Refining a nanobody against an HTH domain protein

The target is a helix-turn-helix (HTH) domain protein, or possibly one domain of it. Its binding site combines helical surface with loops rich in acidic residues.

Target sequence: MSSDDQSDDDSDPLEDLYVDASNIDQQRIRDVLTDLIAIDRETGNPRFYQEFDELDTKRKFTAVLLYRRALAALDDLEDDGALGKGSGYFADLLDVDNSTIRHNVGDLDFVTNDDEQGGYHIPAHSIKRAVDYLQEDSS

Starting nanobody sequence: QVQLQESGGGLVQAGGSLRLSCAASGSVSSKSPMGWYRQAPGKQREFVAISYSWFPEYAGSVKGRFTISRDNAKNTVYLQMNSLEPEDTAVYYCNVRRRGKNYWGQGTQVTVSA

The two are predicted to dock like this:
Amino acid sequence: MSSDDQSDDDSDPLEDLYVDASNIDQQRIRDVLTDLIAIDRETGNPRFYQEFDELDTKRKFTAVLLYRRALAALDDLEDDGALGKGSGYFADLLDVDNSTIRHNVGDLDFVTNDDEQGGYHIPAHSIKRAVDYLQEDSS
Amino acid sequence: QVQLQESGGGLVQAGGSLRLSCAASGSVSSKSPMGWYRQAPGKQREFVAISYSWFPEYAGSVKGRFTISRDNAKNTVYLQMNSLEPEDTAVYYCNVRRRGKNYWGQGTQVTVSA
């Protein structure tokens, strides 16, 4: 019985502070992407809503990075599961030049460019910051 | 390297119920989406239901009548089909999406007589 029941006999008053961080992050990603990006069930490719098309480049880039976190959570990343991608992937997807990716969006403080991860990605510990960035104007 | 075996199909009268099962073997993760599609004679295969690790999703035509559930310990997904209509007659296919690939079962026939 793997249970979310927190009735442990030890009765530690701080036990309610423990959470499953991955489930919280997945919910954050789903909530923010609901109006921005759908995942095509047959291909795994992103489908962009009108609200996505209205975003500036930094926010579009952030949303695509979070879409890749969603693919990771679904075990649907291609090519041995590499989370990151190089600037060319994002340039094609966002219809901008590679230099736009490298110079303007790579300085977001929640984005890492790491060759071992395949390029640009949002580390797990930075997911909340990325989601908050996308929601700044919605609150 | 993912193999899927459907079962539970059959003949049932309108208003009846059936429960489909799909057992996955091979390299499948509890995080991989598993679900059901169907194909009626002369039609293209269409989405029915899918179980994400945190949320199910249904085609509009089956909402409220069909329920998908998943037993990760057995790598098995179930489709409970209630209030069946003749229009539900089809071959039902199990699907798993993993690492950019779709894996399909051989299908199980569901026939709903008037």

All structures and binding effects described here come from computation, and none has been measured in an experiment. Residues are numbered sequentially along each chain, not by an antibody scheme.

In the starting model, the nanobody's CDR3 loop meets the acidic loops, with R97 forming a salt bridge to target D76 and R98 one to target D75. P33 in CDR1 and Y52 and W54 in CDR2 gather around target L74, while framework residues F47 and E57 hold target R41. Each mutant is built on and compared with the template, the best design so far. Mutations are always in the nanobody.

The first mutant carries S32N in CDR1, and predicted affinity rises. Serine already hydrogen-bonds to target D75; the larger asparagine keeps that bond and also rests against the aspartate, which suggests a closer fit. Framework R45 gains a salt bridge to target E42 as well. S32N enters the template.

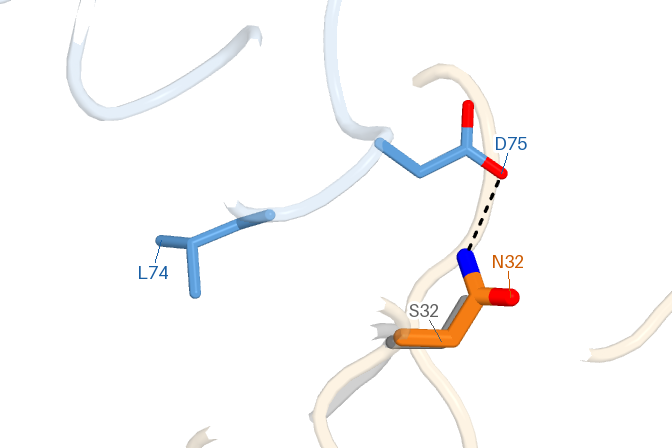
S32N beside target L74 and D75, with the old side chain in gray, the new one in orange and target residues in blue. Dashes in these pictures mark polar contacts in a single prediction; some don't hold up in repeat predictions, and the text doesn't count them.

R98K and R99N together are predicted to impair binding severely. In the template, both CDR3 arginines form salt bridges to target D75, and R99 also bonds to it backbone to backbone. Lysine keeps a positive charge, whereas asparagine gives one up. The mutant cannot be placed reliably on the target, so its contacts are unknown, and neither mutation can be singled out.

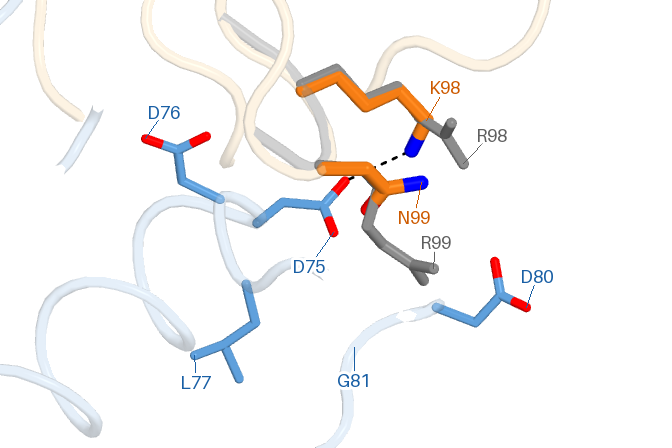
R98K and R99N near target D75, D76 and L77.

With R98K and G100Y, predicted affinity falls sharply. G100 uses its backbone to hydrogen-bond to target D76, and tyrosine adds bulk while restricting the loop's flexibility. No dependable bound structure emerges to show whether this or the shorter side chain at 98 matters. The template stays.

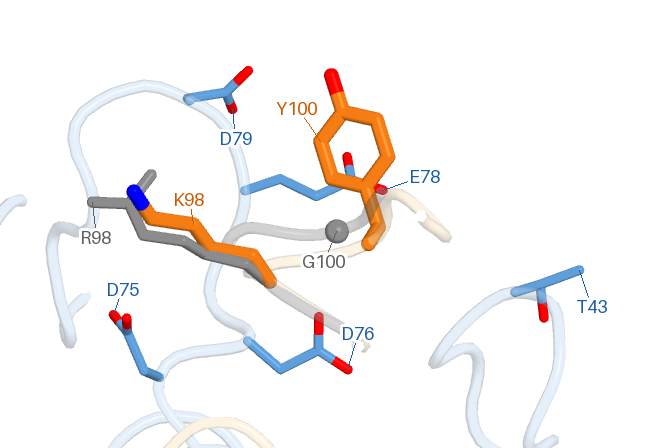
R98K and G100Y, overlaid on the template's pose, near target T43, D75, D76 and E78.

Combining P33I, F55A and R99W is predicted to destabilize the complex greatly. In the template, P33 lies against target L74, F55 against target R30, and R99 pairs with target D75. Altering all three binding loops may disturb too much at once, but the binding mode becomes uncertain and the mutant is dropped.

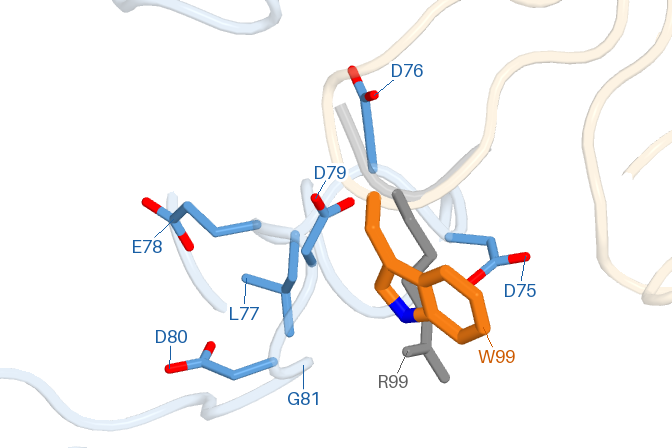
R99W beside the target stretch from D75 to G81.

The next mutant carries R99N, G100Y and N102L, and is predicted to improve binding. N99 loses the salt bridge to target D75 but keeps the backbone bond. Y100 lies against target G44, L71 and E78, hydrogen-bonds to target N45 and pairs its backbone with that of target D76. L102 trades a hydrogen bond to the backbone of target E42 for packing on that residue.

The added surface around the tyrosine ring is a plausible source of the gain, though this mutant does not isolate it. Both R99N and G100Y appear in poorer mutants above, so their effects seem to depend on their neighbors. All three mutations are carried forward.

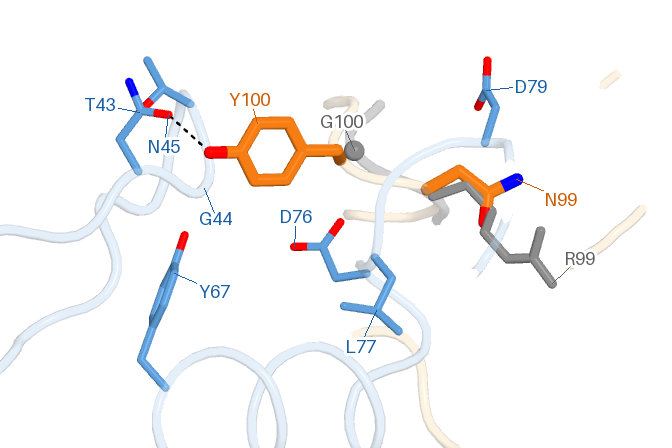
R99N and G100Y among target G44, N45, Y67, D76 and L77.

When F55V and R98K are added, predicted affinity rises. V55 only grazes target R30, where phenylalanine lay against it, and K98 preserves the salt bridge to target D75. These contacts do not explain the gain. They do show that lysine can serve at 98 in the remodeled loop, and both mutations join the template.

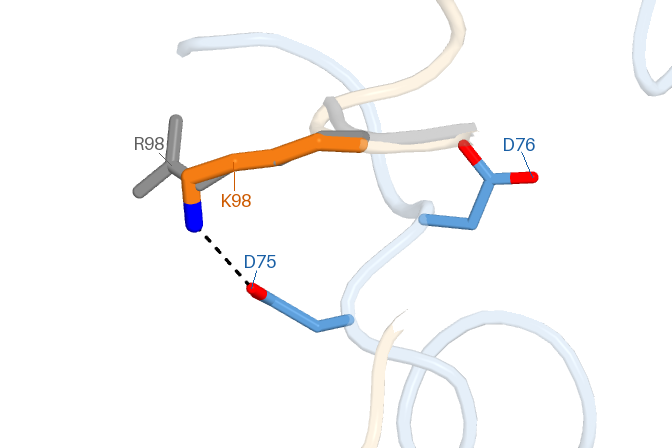
R98K next to target D75 and D76.

N99L alone is predicted to impair binding greatly. N99 contacts target D75 through its backbone, which leucine could in principle also do, yet no convincing complex is found. Since arginine and asparagine have both been accommodated here, a hydrophobic side chain may suit these acidic surroundings poorly or favor another loop shape. N99 remains.

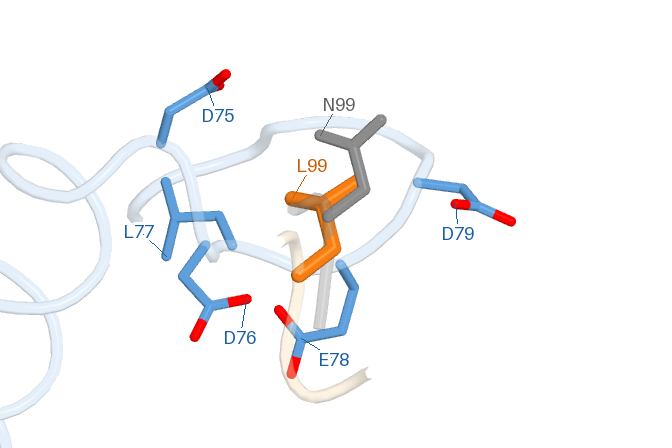
N99L, overlaid on the template's pose, beside target D75 through D79.

Y100F leaves predicted affinity essentially unchanged. Removing the hydroxyl costs the template's hydrogen bonds to target N45 and Y67, but the ring still sits against target G44, L71 and E78, now also packs on N45 of the target, and the backbone bonds to target D76 persist. The ring and backbone therefore appear to matter more than the hydroxyl. The template keeps tyrosine.

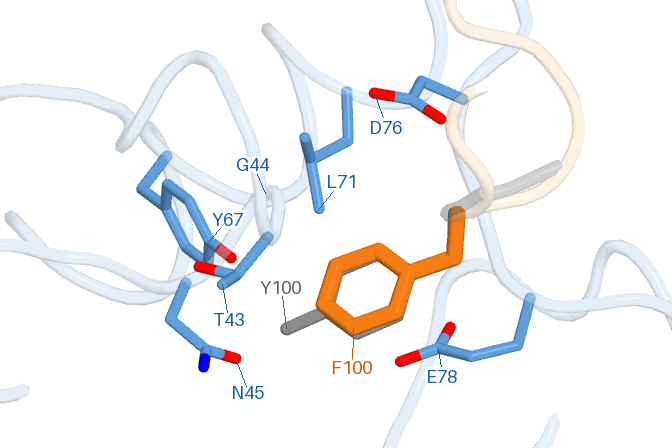
Y100F among target G44, N45, Y67, L71 and E78.

S53Y with Y100L is predicted to destabilize the complex substantially. Y53 makes fuller contact with target Q26 than serine does. L100 still reaches target G44, L71 and E78, but lacks tyrosine's side-chain hydrogen bonds and the backbone-to-backbone bond with target D76. Other contacts shift: S29 and N99 gain hydrogen bonds, while N32 loses its hold on the side chain of target D75. Leucine may seat the loop less well than a flat ring, although S53Y could also be responsible. Neither is kept.

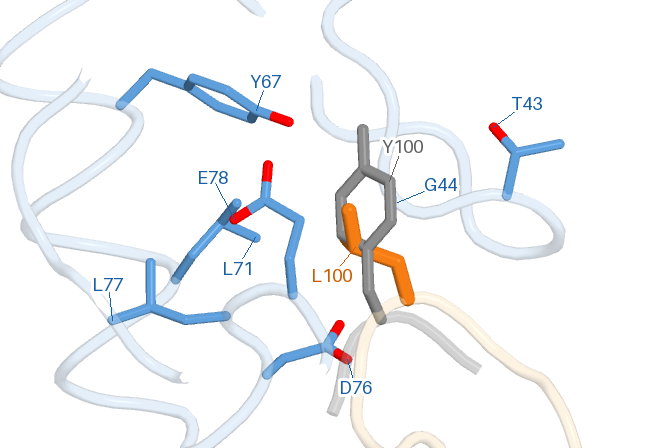
Y100L among target G44, Y67, L71, D76 and E78.

For the mutant with N32Y, I50W and R97W, predicted affinity falls steeply. In the template, N32 hydrogen-bonds to target D75, I50 just brushes target R41, and R97 links target D76 to the backbone of target R41 and E42. Bulky aromatics would probably crowd this polar network, but there is no trustworthy bound model to check. The template is unchanged.

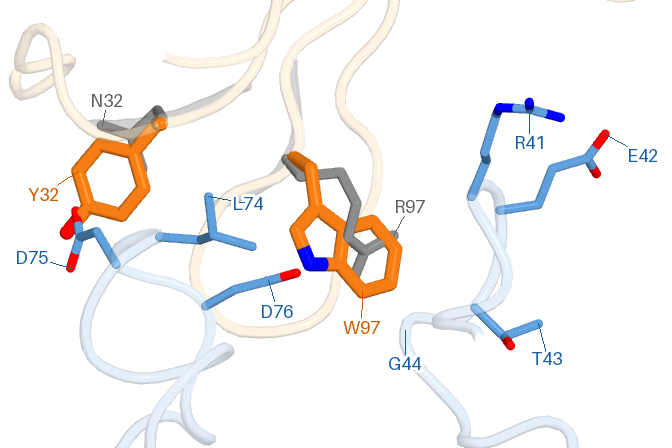
N32Y and R97W, overlaid on the template's pose, near target R41, E42, D75 and D76.

Together, W54R, Y100G and L102V are predicted to impair binding heavily. W54R replaces a ring resting on target R30 with a like charge, Y100G removes the ring lying against target G44 and L71, and L102V shortens the side chain touching target E42. Any of these could hurt, and the mutant's placement is too uncertain to separate them. It is set aside.

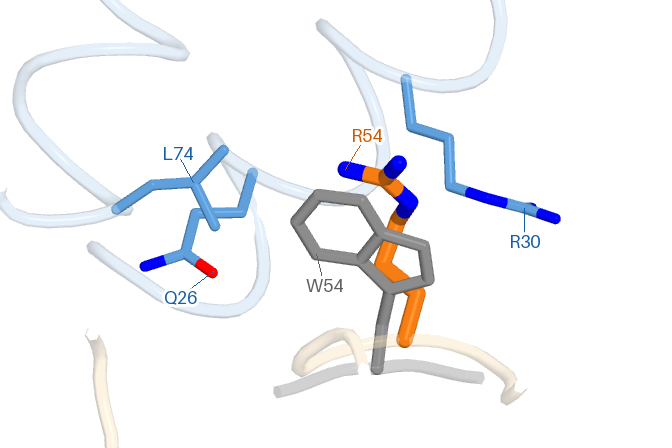
W54R, overlaid on the template's pose, near target Q26, R30 and L74.

The CDR2 pair Y52I and V55I is predicted to stabilize the complex. Position 52 exchanges a glancing contact with target R41 for one with target L74. I55, a carbon larger than valine, settles against target R30, whose long side chain offers some nonpolar surface. That may help, but F55 also had this contact and was replaced in an improved mutant, so contact alone is an incomplete explanation. Both mutations enter the template.

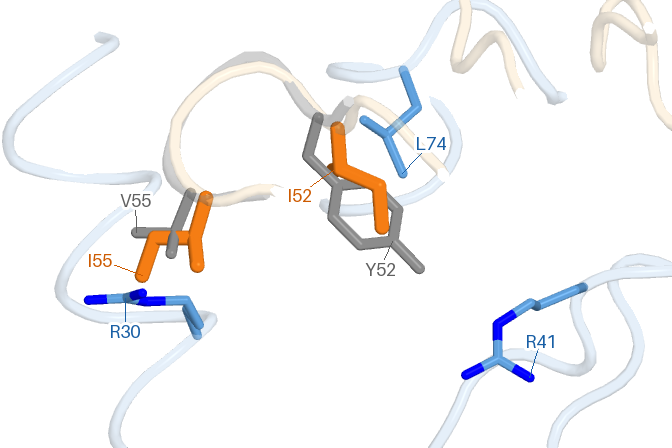
Y52I and V55I with target R30, R41 and L74.

With P33L in CDR1, predicted affinity falls. Both residues lie against target L74, so the contacts offer no clear cause. Proline's rigid backbone may help position neighboring N32, and the template retains it.

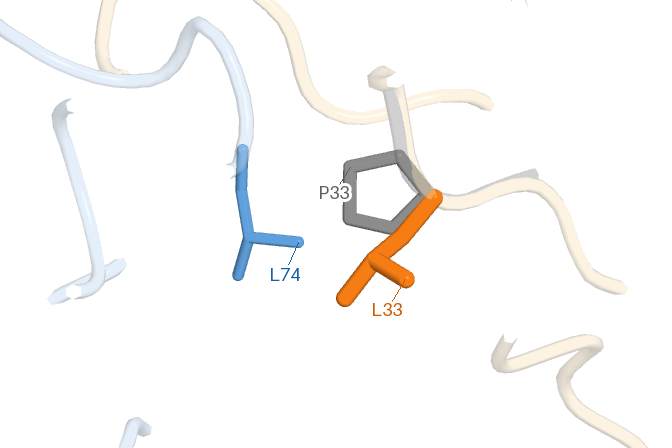
P33L against target L74.

The reversion I55V makes no appreciable difference to predicted binding. Valine draws back from target R30, while W54 gains contact with target L74 and R45 a salt bridge to target E42. This suggests that the earlier gain owes more to Y52I than to V55I. The template keeps I55.

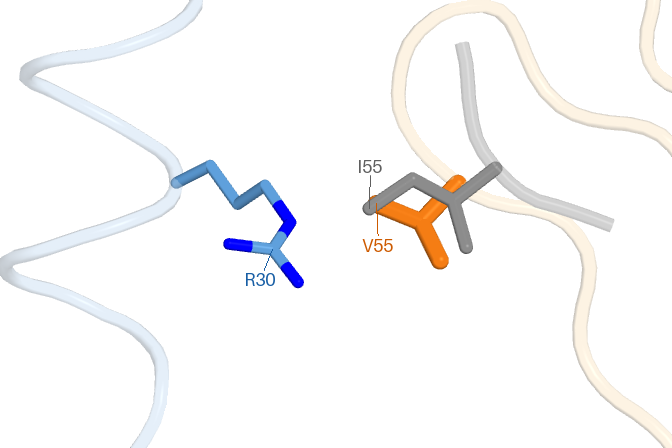
I55V beside target R30.

R97F is predicted to destabilize the complex severely. R97 forms a salt bridge to target D76 and hydrogen-bonds to the backbone of target R41, E42 and T43, tying two target loops together. Phenylalanine's side chain has neither charge nor hydrogen-bond donors, which probably explains why no reliable binding mode is found. R97 stays.

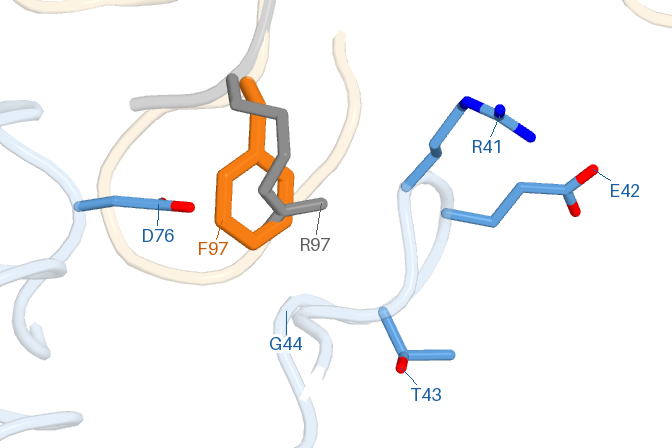
R97F, overlaid on the template's pose, near target R41, E42, T43 and D76.

The best design is thus the template carrying S32N, Y52I, F55I, R98K, R99N, G100Y and N102L. Its interface is modeled with confidence, and its predicted binding is far better than that of the starting nanobody.

Final sequence: QVQLQESGGGLVQAGGSLRLSCAASGSVSSKNPMGWYRQAPGKQREFVAISISWIPEYAGSVKGRFTISRDNAKNTVYLQMNSLEPEDTAVYYCNVRKNYKLYWGQGTQVTVSA

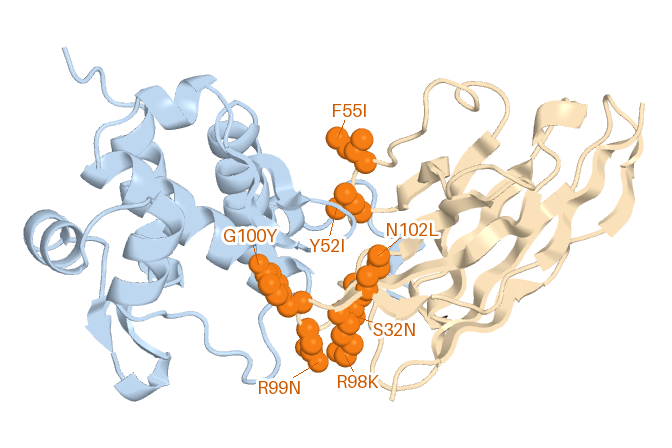
The final complex, with the target in pale blue, the nanobody in pale orange and side chains that differ from the start as orange spheres.

Against this target, the predictions favor a binder anchored by CDR3. They call for arginine at 97 to span the target loops, and an aromatic ring, tyrosine or phenylalanine, at 100 against target G44, L71 and E78. Around target D75 they favor asparagine at 32, a polar residue at 99 and a positive residue at 98, where only arginine and lysine are tested. Proline at 33, isoleucine at 52, either valine or isoleucine at 55, and leucine at 102 accompany this core.

The predictions argue against an aromatic residue at 97 and leucine at 33 or 99. Removing the ring at 100 also looks risky, though it is only tested alongside other mutations. Changes within CDR3 are best judged in combination, because the same mutation can accompany a predicted loss in one setting and a gain in another.